Nanobody substitutions at the TRAF6 MATH domain

A site built from β-strands and their adjoining loops posed a mixed chemical problem: nonpolar side chains lay among charged and polar groups, and covering the former meant displacing water from the latter. The target was the MATH domain of TNF receptor-associated factor 6 (TRAF6) from Cercocebus atys, and the binder was a nanobody. Every structure and binding outcome described here was computed, not measured.

Target sequence: NGIYIWKIGNFGMHLKCQEEEKPVVIHSPGFYTGKPGYKLCMRLHLQLPTAQRCANYISLFVHTMQGEYDSHLPWPFQGTIRLTILDQSEAPVRQNHEEIMDAKPDLLAFQRPTIPRNPKGFGYVTFMHLEALRQRTFIKDDTLLVRCEV

Starting nanobody: EVQLLESGGGEVQPGGSLRLSCAASGFTFSRAAMSWYRQAPGKQREWVSYISSKGITNYAESVKGRFTISRDNAKNTLYLQMSSLRAEDTAVYYCAKDVLDNGLSLDGDQPDVWGQGTLVTVKP

Predicted complex (target, then binder):
């Protein structure tokens, strides 16, 4: 069961871009869920005010990637994925923002990719509203922390 | 098979209120994100409101503050409470199911199942 923490630095710049109505789409590095394990990456959007049902939300998706262990793993991808934006407050008052999703094997997002990154992601268009992000200490030292646990 | 059945449309005077209902069957309603769309005569269908399986809501700017989306998972029913109705709200209103369960989305997805629609007419 792998845990990956994605550090997104210069986060104030990304927020400013969104406020200026410029698209913000950020990809994490690829990471493995174990050895052996699946290779995954995350994609984060700061959705514009004009983005209809997801306006002013953080969207967060996971993509399967071609990994070195793929021939020895079950496909489609199965299991539970926990996605978290970490509250960087001092304990014990922390309240992370977290969603848990089960893979759905009949969806293209969970098939073994034939190119380096599966073009279909799976996740949440309304993961977390940007206004909620400005509460508590989700951003610390200009950095947002996004955790993926498989 | 997935079915969505809208009701509650009708005629109303400006400033009036209506409550639309959408009865859902053929899928696990509590795990689906749901939306309302509308189509005015001669116009393209436009998004009105969204609610995730966990109750996260969002609204088109034109209806914000006047419409309230809600769901009753025990009754498999989606609602749209409309108040302060205006002539420009006249449209056929459609209930829609997103592709994903539990409020999840695939990148670029559109609703995959639509209801038959219910007509709302706001008389001038």
């Amino acid at each position: 069961n792998g845990i990956y923490i994605w550090k997104i630095g210069n986060f104030g710049m990304h927020l400013k871009c969104q406020e200026e109505e410029k698209p913000v789409v950020i990809h994490s590095p690829g990471f493995y869920t174990g050895k052996p394990g699946y290779k995954l990456c995350m994609r984060l959007h700061l959705q514009l005010p004009t983005a209809q049902r997801c306006a002013n939300y953080i969207s967060l998706f996971v993509h399967t990637m071609q990994g070195e262990y793929d021939s020895h793993l079950p496909w489609p991808f199965q299991g539970t994925i926990r996605l978290t934006i970490l509250d960087q407050s001092e304990a014990p008052v922390r309240q992370n923002h977290e969603e848990i999703m089960d893979a759905k094997p009949d969806l293209l997002a969970f098939q073994r990719p034939t190119i380096p990154r599966n073009p279909k992601g799976f996740g949440y268009v309304t993961f977390m509203h940007l206004e909620a992000l400005r509460q508590r200490t989700f951003i610390k030292d200009d950095t947002l922390l996004v955790r993926c646990e498989v | 098979e997935v079915q969505l059945l809208e009701s509650g449309g009708g005629e109303v005077q400006p400033g009036g209120s209506l409550r639309l209902s959408c009865a859902a069957s053929g899928f696990t309603f509590s795990r689906a994100a749901m939306s309302w769309y509308r189509q005015a005569p001669g116009k393209q269908r436009e998004w009105v409101s969204y609610i995730s399986s966990k109750g996260i809501t969002n609204y088109a700017e034109s209806v914000k503050g006047r419409f309230t989306i809600s769901r009753d998972n025990a009754k498999n029913t989606l609602y749209l409470q409309m108040s302060s109705l205006r002539a420009e709200d006249t449209a056929v209103y459609y209930c829609a199911k997103d592709v994903l369960d539990n409020g999840l989305s695939l990148d670029g997805d559109q609703p995959d199942v639509w209801g038959q629609g219910t007509l709302v007419t706001v008389k001038p």

Numbering ran sequentially along each chain, without an antibody scheme. Each variant was made from, and compared with, the best design up to that point, called the reference. Substitutions were always in the binder.

1. The L100→Y variant was predicted to be an equivalent binder. Neither the starting design nor this CDR3 variant could be placed reliably on the target, so there were no contacts to compare between the aliphatic leucine and the aromatic tyrosine. The starting design remained the reference.

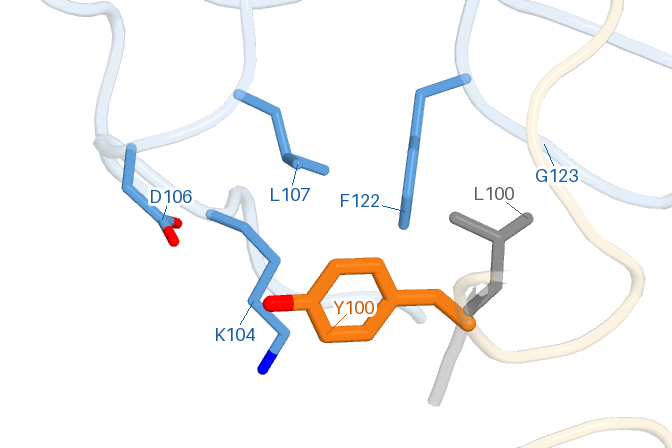
Binder L100→Y near target K104, L107 and F122, with the old side chain gray, the new one orange and target residues blue. Only one of the repeated predictions is pictured each time, with dashes for its possible hydrogen bonds; some don't hold up in repeat predictions, and the text doesn't count them.

2. With S52→D/V99→K/L100→F/Q110→G, modelled association improved greatly, and a defined pose emerged. In CDR3, F100 lay against target K104, L107 and F122, where a phenyl ring could plausibly cover nonpolar surface, including the lysine's hydrocarbon stem. Binder D52, in CDR2, grazed target Y57, binder G110 grazed target R53, and binder K99 had no lasting contact. The gain could not be divided among the four substitutions, and all entered the new reference.

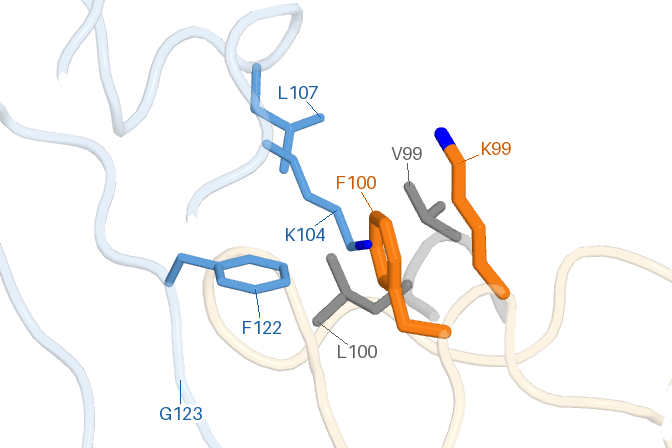
Binder L100→F and V99→K, with target K104, L107, F122 and G123.

3. Against the target, A33→E/F100→L/L104→G/G110→Q was predicted to perform far worse than the reference. Binder L104 had rested on target M101, F122, G123 and Y124, whereas glycine offered only a backbone hydrogen bond to G123. The pose shifted, binder L100 met target Y124 instead of the phenylalanine's patch, and binder Q110 lost touch with target R53. Binder E33 gained a hydrogen bond to target T126, but binder G103 and S105 lost their backbone pairing. Reduced nonpolar burial was a likely contributor.

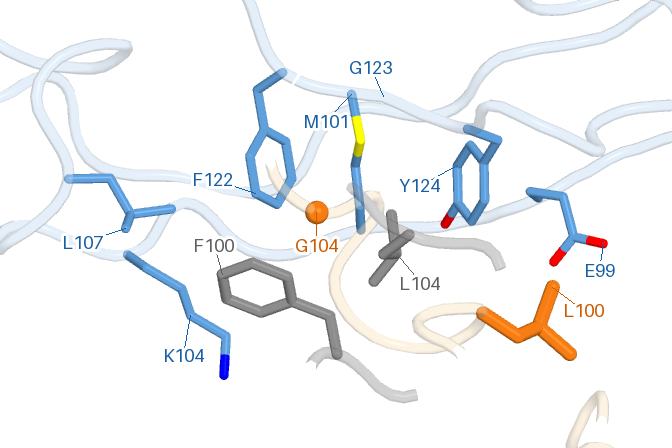
Binder L104→G and F100→L, with target M101, K104, L107, F122 and Y124.

4. K99→A/F100→V/G110→E/D112→L was a large loss for predicted binding. Binder V100 kept target K104 but no longer reached L107 or F122, suggesting that valine was too short for that patch. Binder A99 stayed clear of the target, while E110 and L112 only brushed target R53 and K104, respectively. The salt bridge from binder K54 to target E99 also disappeared. No single substitution could be blamed.

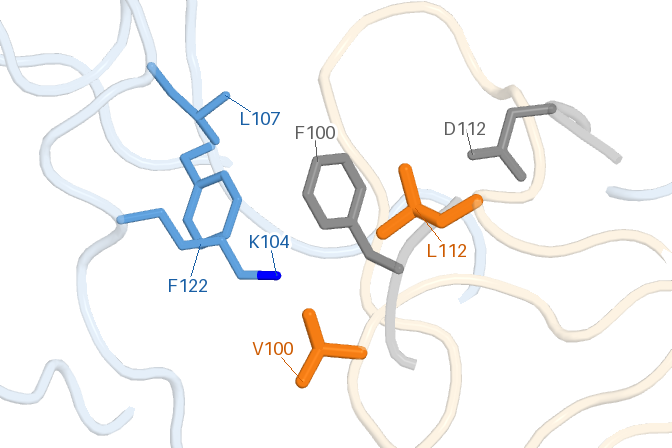
Binder F100→V and D112→L, with target K104, L107 and F122.

5. For N58→T/L104→M, the computed verdict was an impaired binder. In CDR2, N58 had hydrogen-bonded to the backbone of target R53 and A55, and threonine engaged only R53. Binder M104 retained target M101, F122 and Y124 but not G123, and neighbouring binder G103 lost its backbone bond to target V125. Either threonine's shorter reach or methionine's flexible, unbranched shape may have loosened the fit.

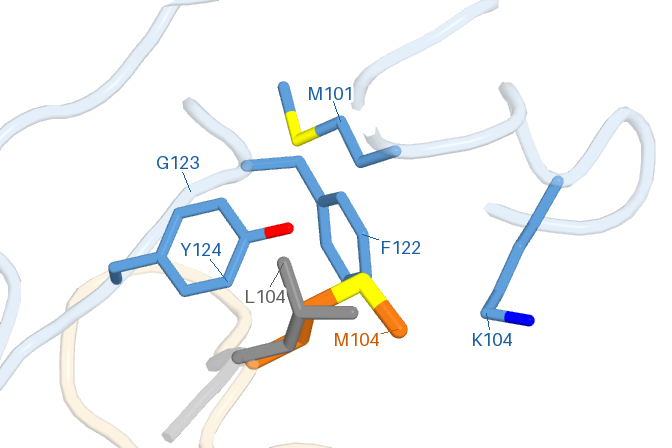
Binder L104→M, with target M101, F122, G123 and Y124.

6. With R31→K/K99→I/G110→E/D112→P, predicted association seemed to hold. None of the new residues contacted the target consistently, and of the old ones only G110 had touched it, lightly, at R53. Binder D109 lost its backbone hydrogen bond to that arginine, while binder D107 gained a salt bridge to target K120 and binder L106 reached target A109. These shifts may have offset one another. The reference was unchanged.

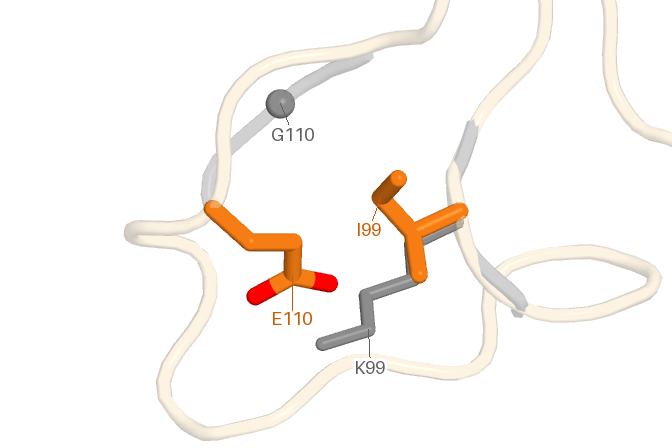
Binder G110→E and K99→I, with the old binder overlaid on the new pose and no target residue near enough to draw.

7. The F100→Y/G110→E variant performed far worse than the reference in the predictions. Binder Y100 met the same target residues as phenylalanine, namely K104, L107 and F122. Binder E110 gave up the glancing contact with target R53, and binder D107 came away from target K120. These modest changes did not explain so large a drop, and the added hydroxyl could not be judged apart from the loss of glycine.

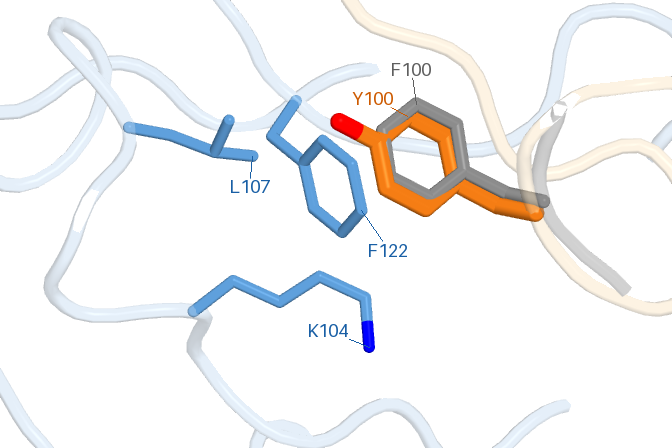
Binder F100→Y, with target K104, L107 and F122.

8. N102→K was a large loss for modelled binding. The CDR3 asparagine had skimmed target Y124, and lysine skimmed target E99, Y124 and T126 without forming a salt bridge. Binder Y50 lost its hydrogen bond to target T126, and binder S105 and L106 lost their packing against target V125 and F122, respectively. A charge brought to the interface without a settled partner may have disturbed its surroundings.

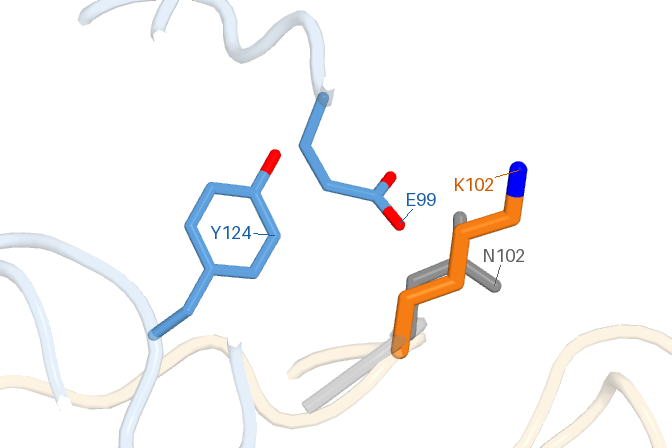
Binder N102→K, with target E99 and Y124.

9. For the reversion D52→S, the predicted verdict was an impaired binder. Aspartate had made marginal contact with target Y57, and serine made none that persisted. Binder S105 also slipped from target V125. This isolated D52 as a useful part of variant 2, perhaps because a carboxylate could reach toward the tyrosine hydroxyl, although so faint a contact was only a partial explanation.

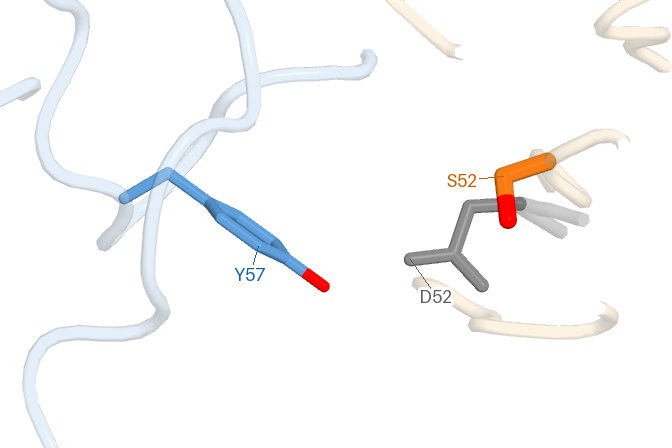
Binder D52→S, with target Y57.

10. With G110→E alone, computed association deteriorated sharply. Beyond the light touch on target R53, backbone hydrogen bonds were lost between binder G103 and target V125 and between binder D107 and target G121. Glycine probably permitted a CDR3 conformation that supported this pairing. The substitution could have accounted for much of the loss in variants 4 and 7, yet variant 6 had tolerated it, so its cost apparently depended on the accompanying residues.

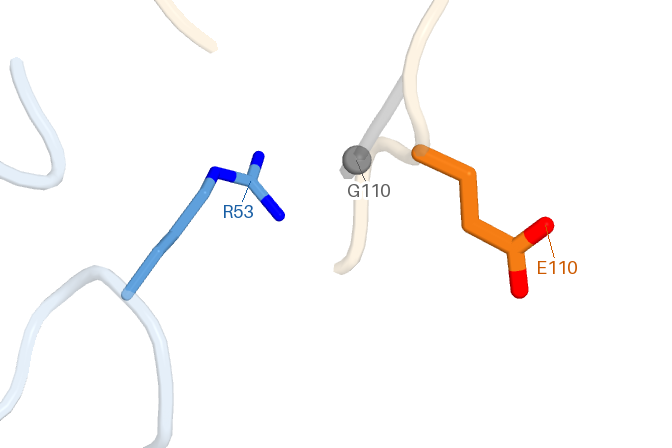
Binder G110→E, with target R53.

11. Against the target, A33→N/N102→K was predicted to perform better than the reference. In CDR1, A33 had made no stable contact, whereas N33 hydrogen-bonded to target T126, which binder Y50 again released. Binder K102 now formed a salt bridge with target E99, binder D52 bonded to target Y57, and binder I56 met target H129. Only N33 distinguished this variant from variant 8, so it plausibly satisfied the threonine and helped position the lysine. It was never tested alone, and both substitutions were carried forward.

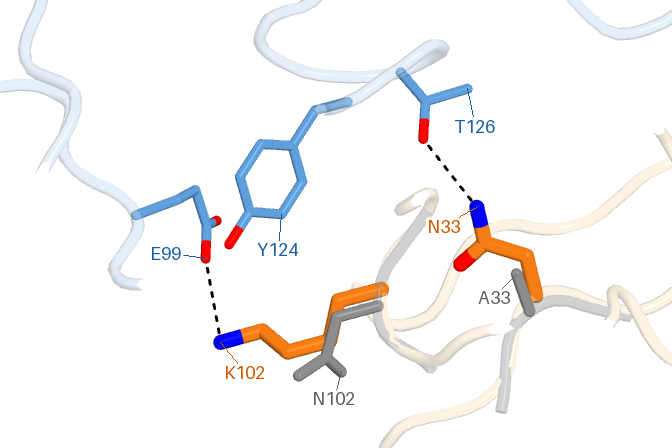
Binder N102→K and A33→N, with target E99, Y124 and T126.

12. N33→E/K102→N/L104→G/G110→Q was a heavy loss for predicted binding. Binder E33 preserved the hydrogen bond to target T126, but binder positions 102 and 54 lost their salt bridges to target E99. Binder G104 merely skirted the surface that leucine had covered, and binder Q110 left target R53. As in variant 3, removing the leucine coincided with broken backbone pairing to target V125, though its share of the loss was not isolated.

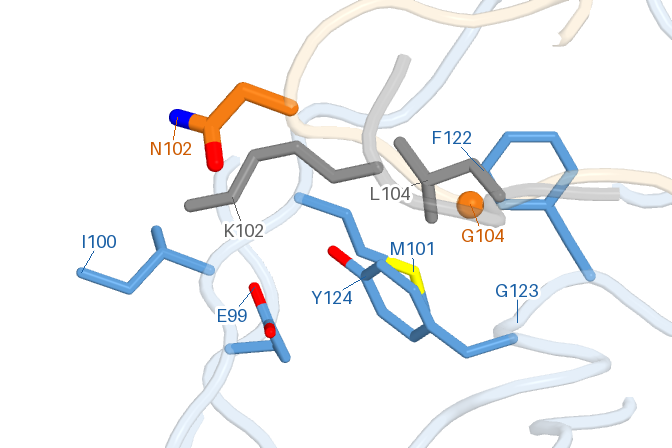
Binder L104→G and K102→N, with target E99, M101, F122 and Y124.

13. The N33→D/F100→Y/K102→N/L104→I variant was computed to be a severely impaired binder. It had no dependable placement on the target, so new contacts could not be read. The replaced residues had supplied the hydrogen bond to target T126, a salt bridge to target E99 and nonpolar packing around target F122. Disturbing these together may have been too much, even with conservative changes at binder positions 100 and 104.

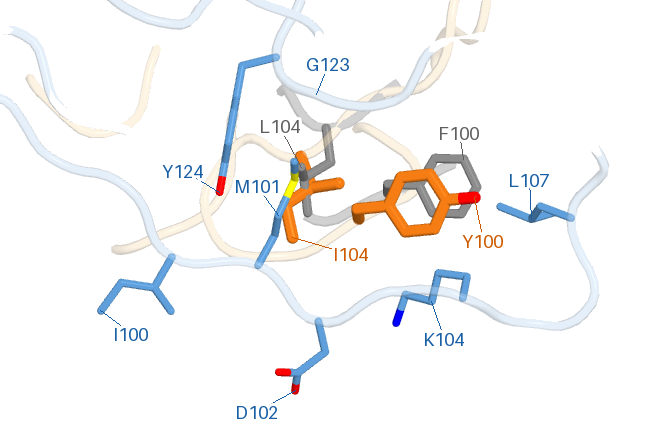
Binder L104→I and F100→Y, with target M101, K104, L107 and Y124.

14. With N33→D/K102→N/G110→Q/D112→S, modelled association deteriorated greatly. Binder D33 did not hold target T126, and binder N102 traded the salt bridge to target E99 for a faint contact with target Y124. Binder Q110 and S112 had no regular partners, and the CDR2 contacts gained in variant 11 lapsed. Since binder F100 and L104 were still present, those hydrophobic residues appeared insufficient without polar support or the loop glycine.

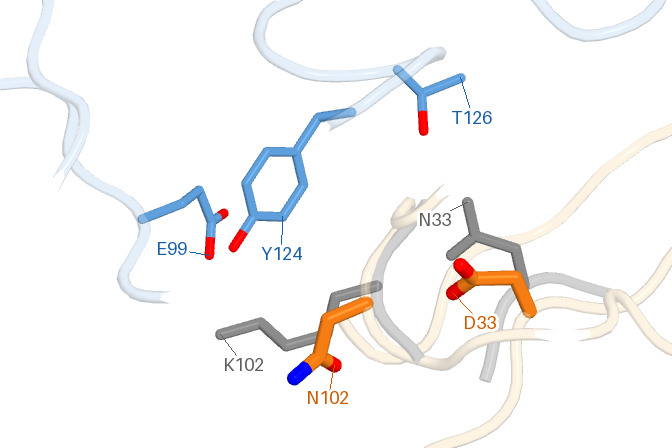
Binder K102→N and N33→D, with target E99, Y124 and T126.

15. The D112→G variant was predicted to perform slightly better than the reference. Neither residue at this CDR3 position engaged the target steadily, so the contacts did not explain the small gain. Extra backbone freedom or removal of a negative charge might have helped. The variant became the reference.

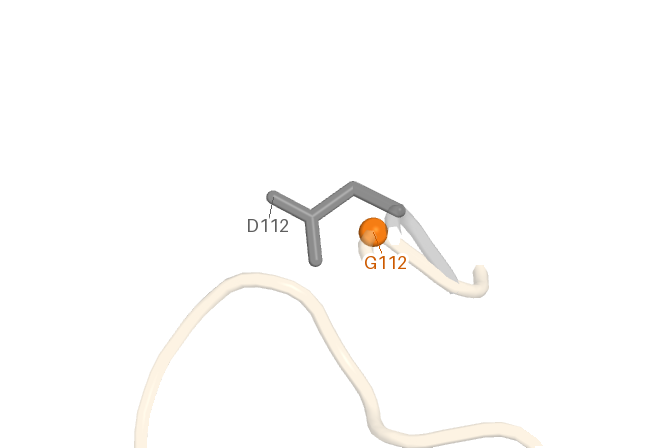
Binder D112→G, with no target residue near enough to draw.

16. L106→G was predicted to be binding-neutral. Binder L106 had leaned on target A109 and F122, whereas glycine only brushed target G121 and F122. Salt bridges from binder K54 to target E99 and from binder D107 to target R43 vanished, as did contact between binder F100 and target L107. Why these losses cost so little was unclear. The reference kept its leucine.

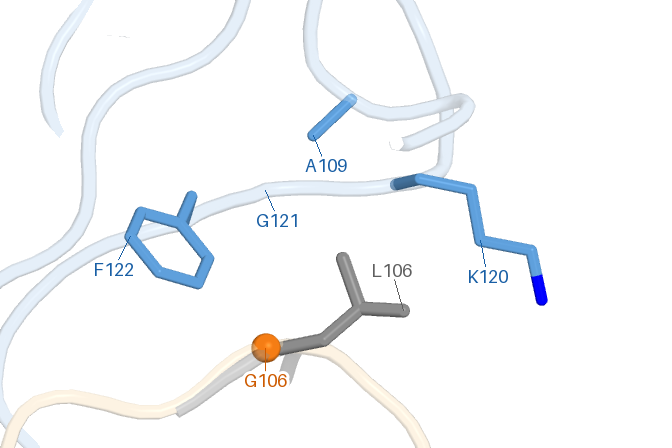
Binder L106→G, with target A109, K120, G121 and F122.

The best design overall was variant 15, carrying A33→N/S52→D/V99→K/L100→F/N102→K/Q110→G/D112→G. It had a confidently modelled interface and was predicted to bind far better than the starting nanobody.

Final sequence: EVQLLESGGGEVQPGGSLRLSCAASGFTFSRANMSWYRQAPGKQREWVSYIDSKGITNYAESVKGRFTISRDNAKNTLYLQMSSLRAEDTAVYYCAKDKFDKGLSLDGDGPGVWGQGTLVTVKP

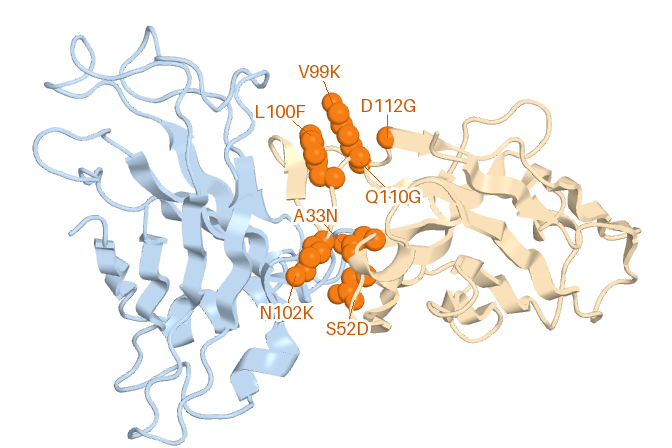
The whole final complex, with the target pale blue, the binder pale orange and side chains that differ from the start as orange spheres.

For this target, the predictions favored a CDR3 whose backbone paired with the target's, through binder G103, S105 and D107 opposite target V125, G123 and G121. Beside that pairing they favored bulky nonpolar side chains: phenylalanine at binder 100 against target K104, L107 and F122, and leucine at binder 104 against target M101, F122 and Y124. Replacements at either position fared worse, though always alongside other substitutions. The leucine at binder 106 appeared dispensable.

Around this core, the predictions favored aspartate at binder 52 facing target Y57, and lysine at binder 102 facing target E99 when supported by asparagine at binder 33 facing target T126. The best design also retained binder N58, whose amide reached the backbone of target R53 and A55. Glycine was preferred at binder 110 and, slightly, at 112. The changes to avoid, on this computed evidence, were shrinking binder F100 or L104, introducing K102 without its supporting asparagine, and replacing G110 on the assumption that a residue with so little contact was free to vary.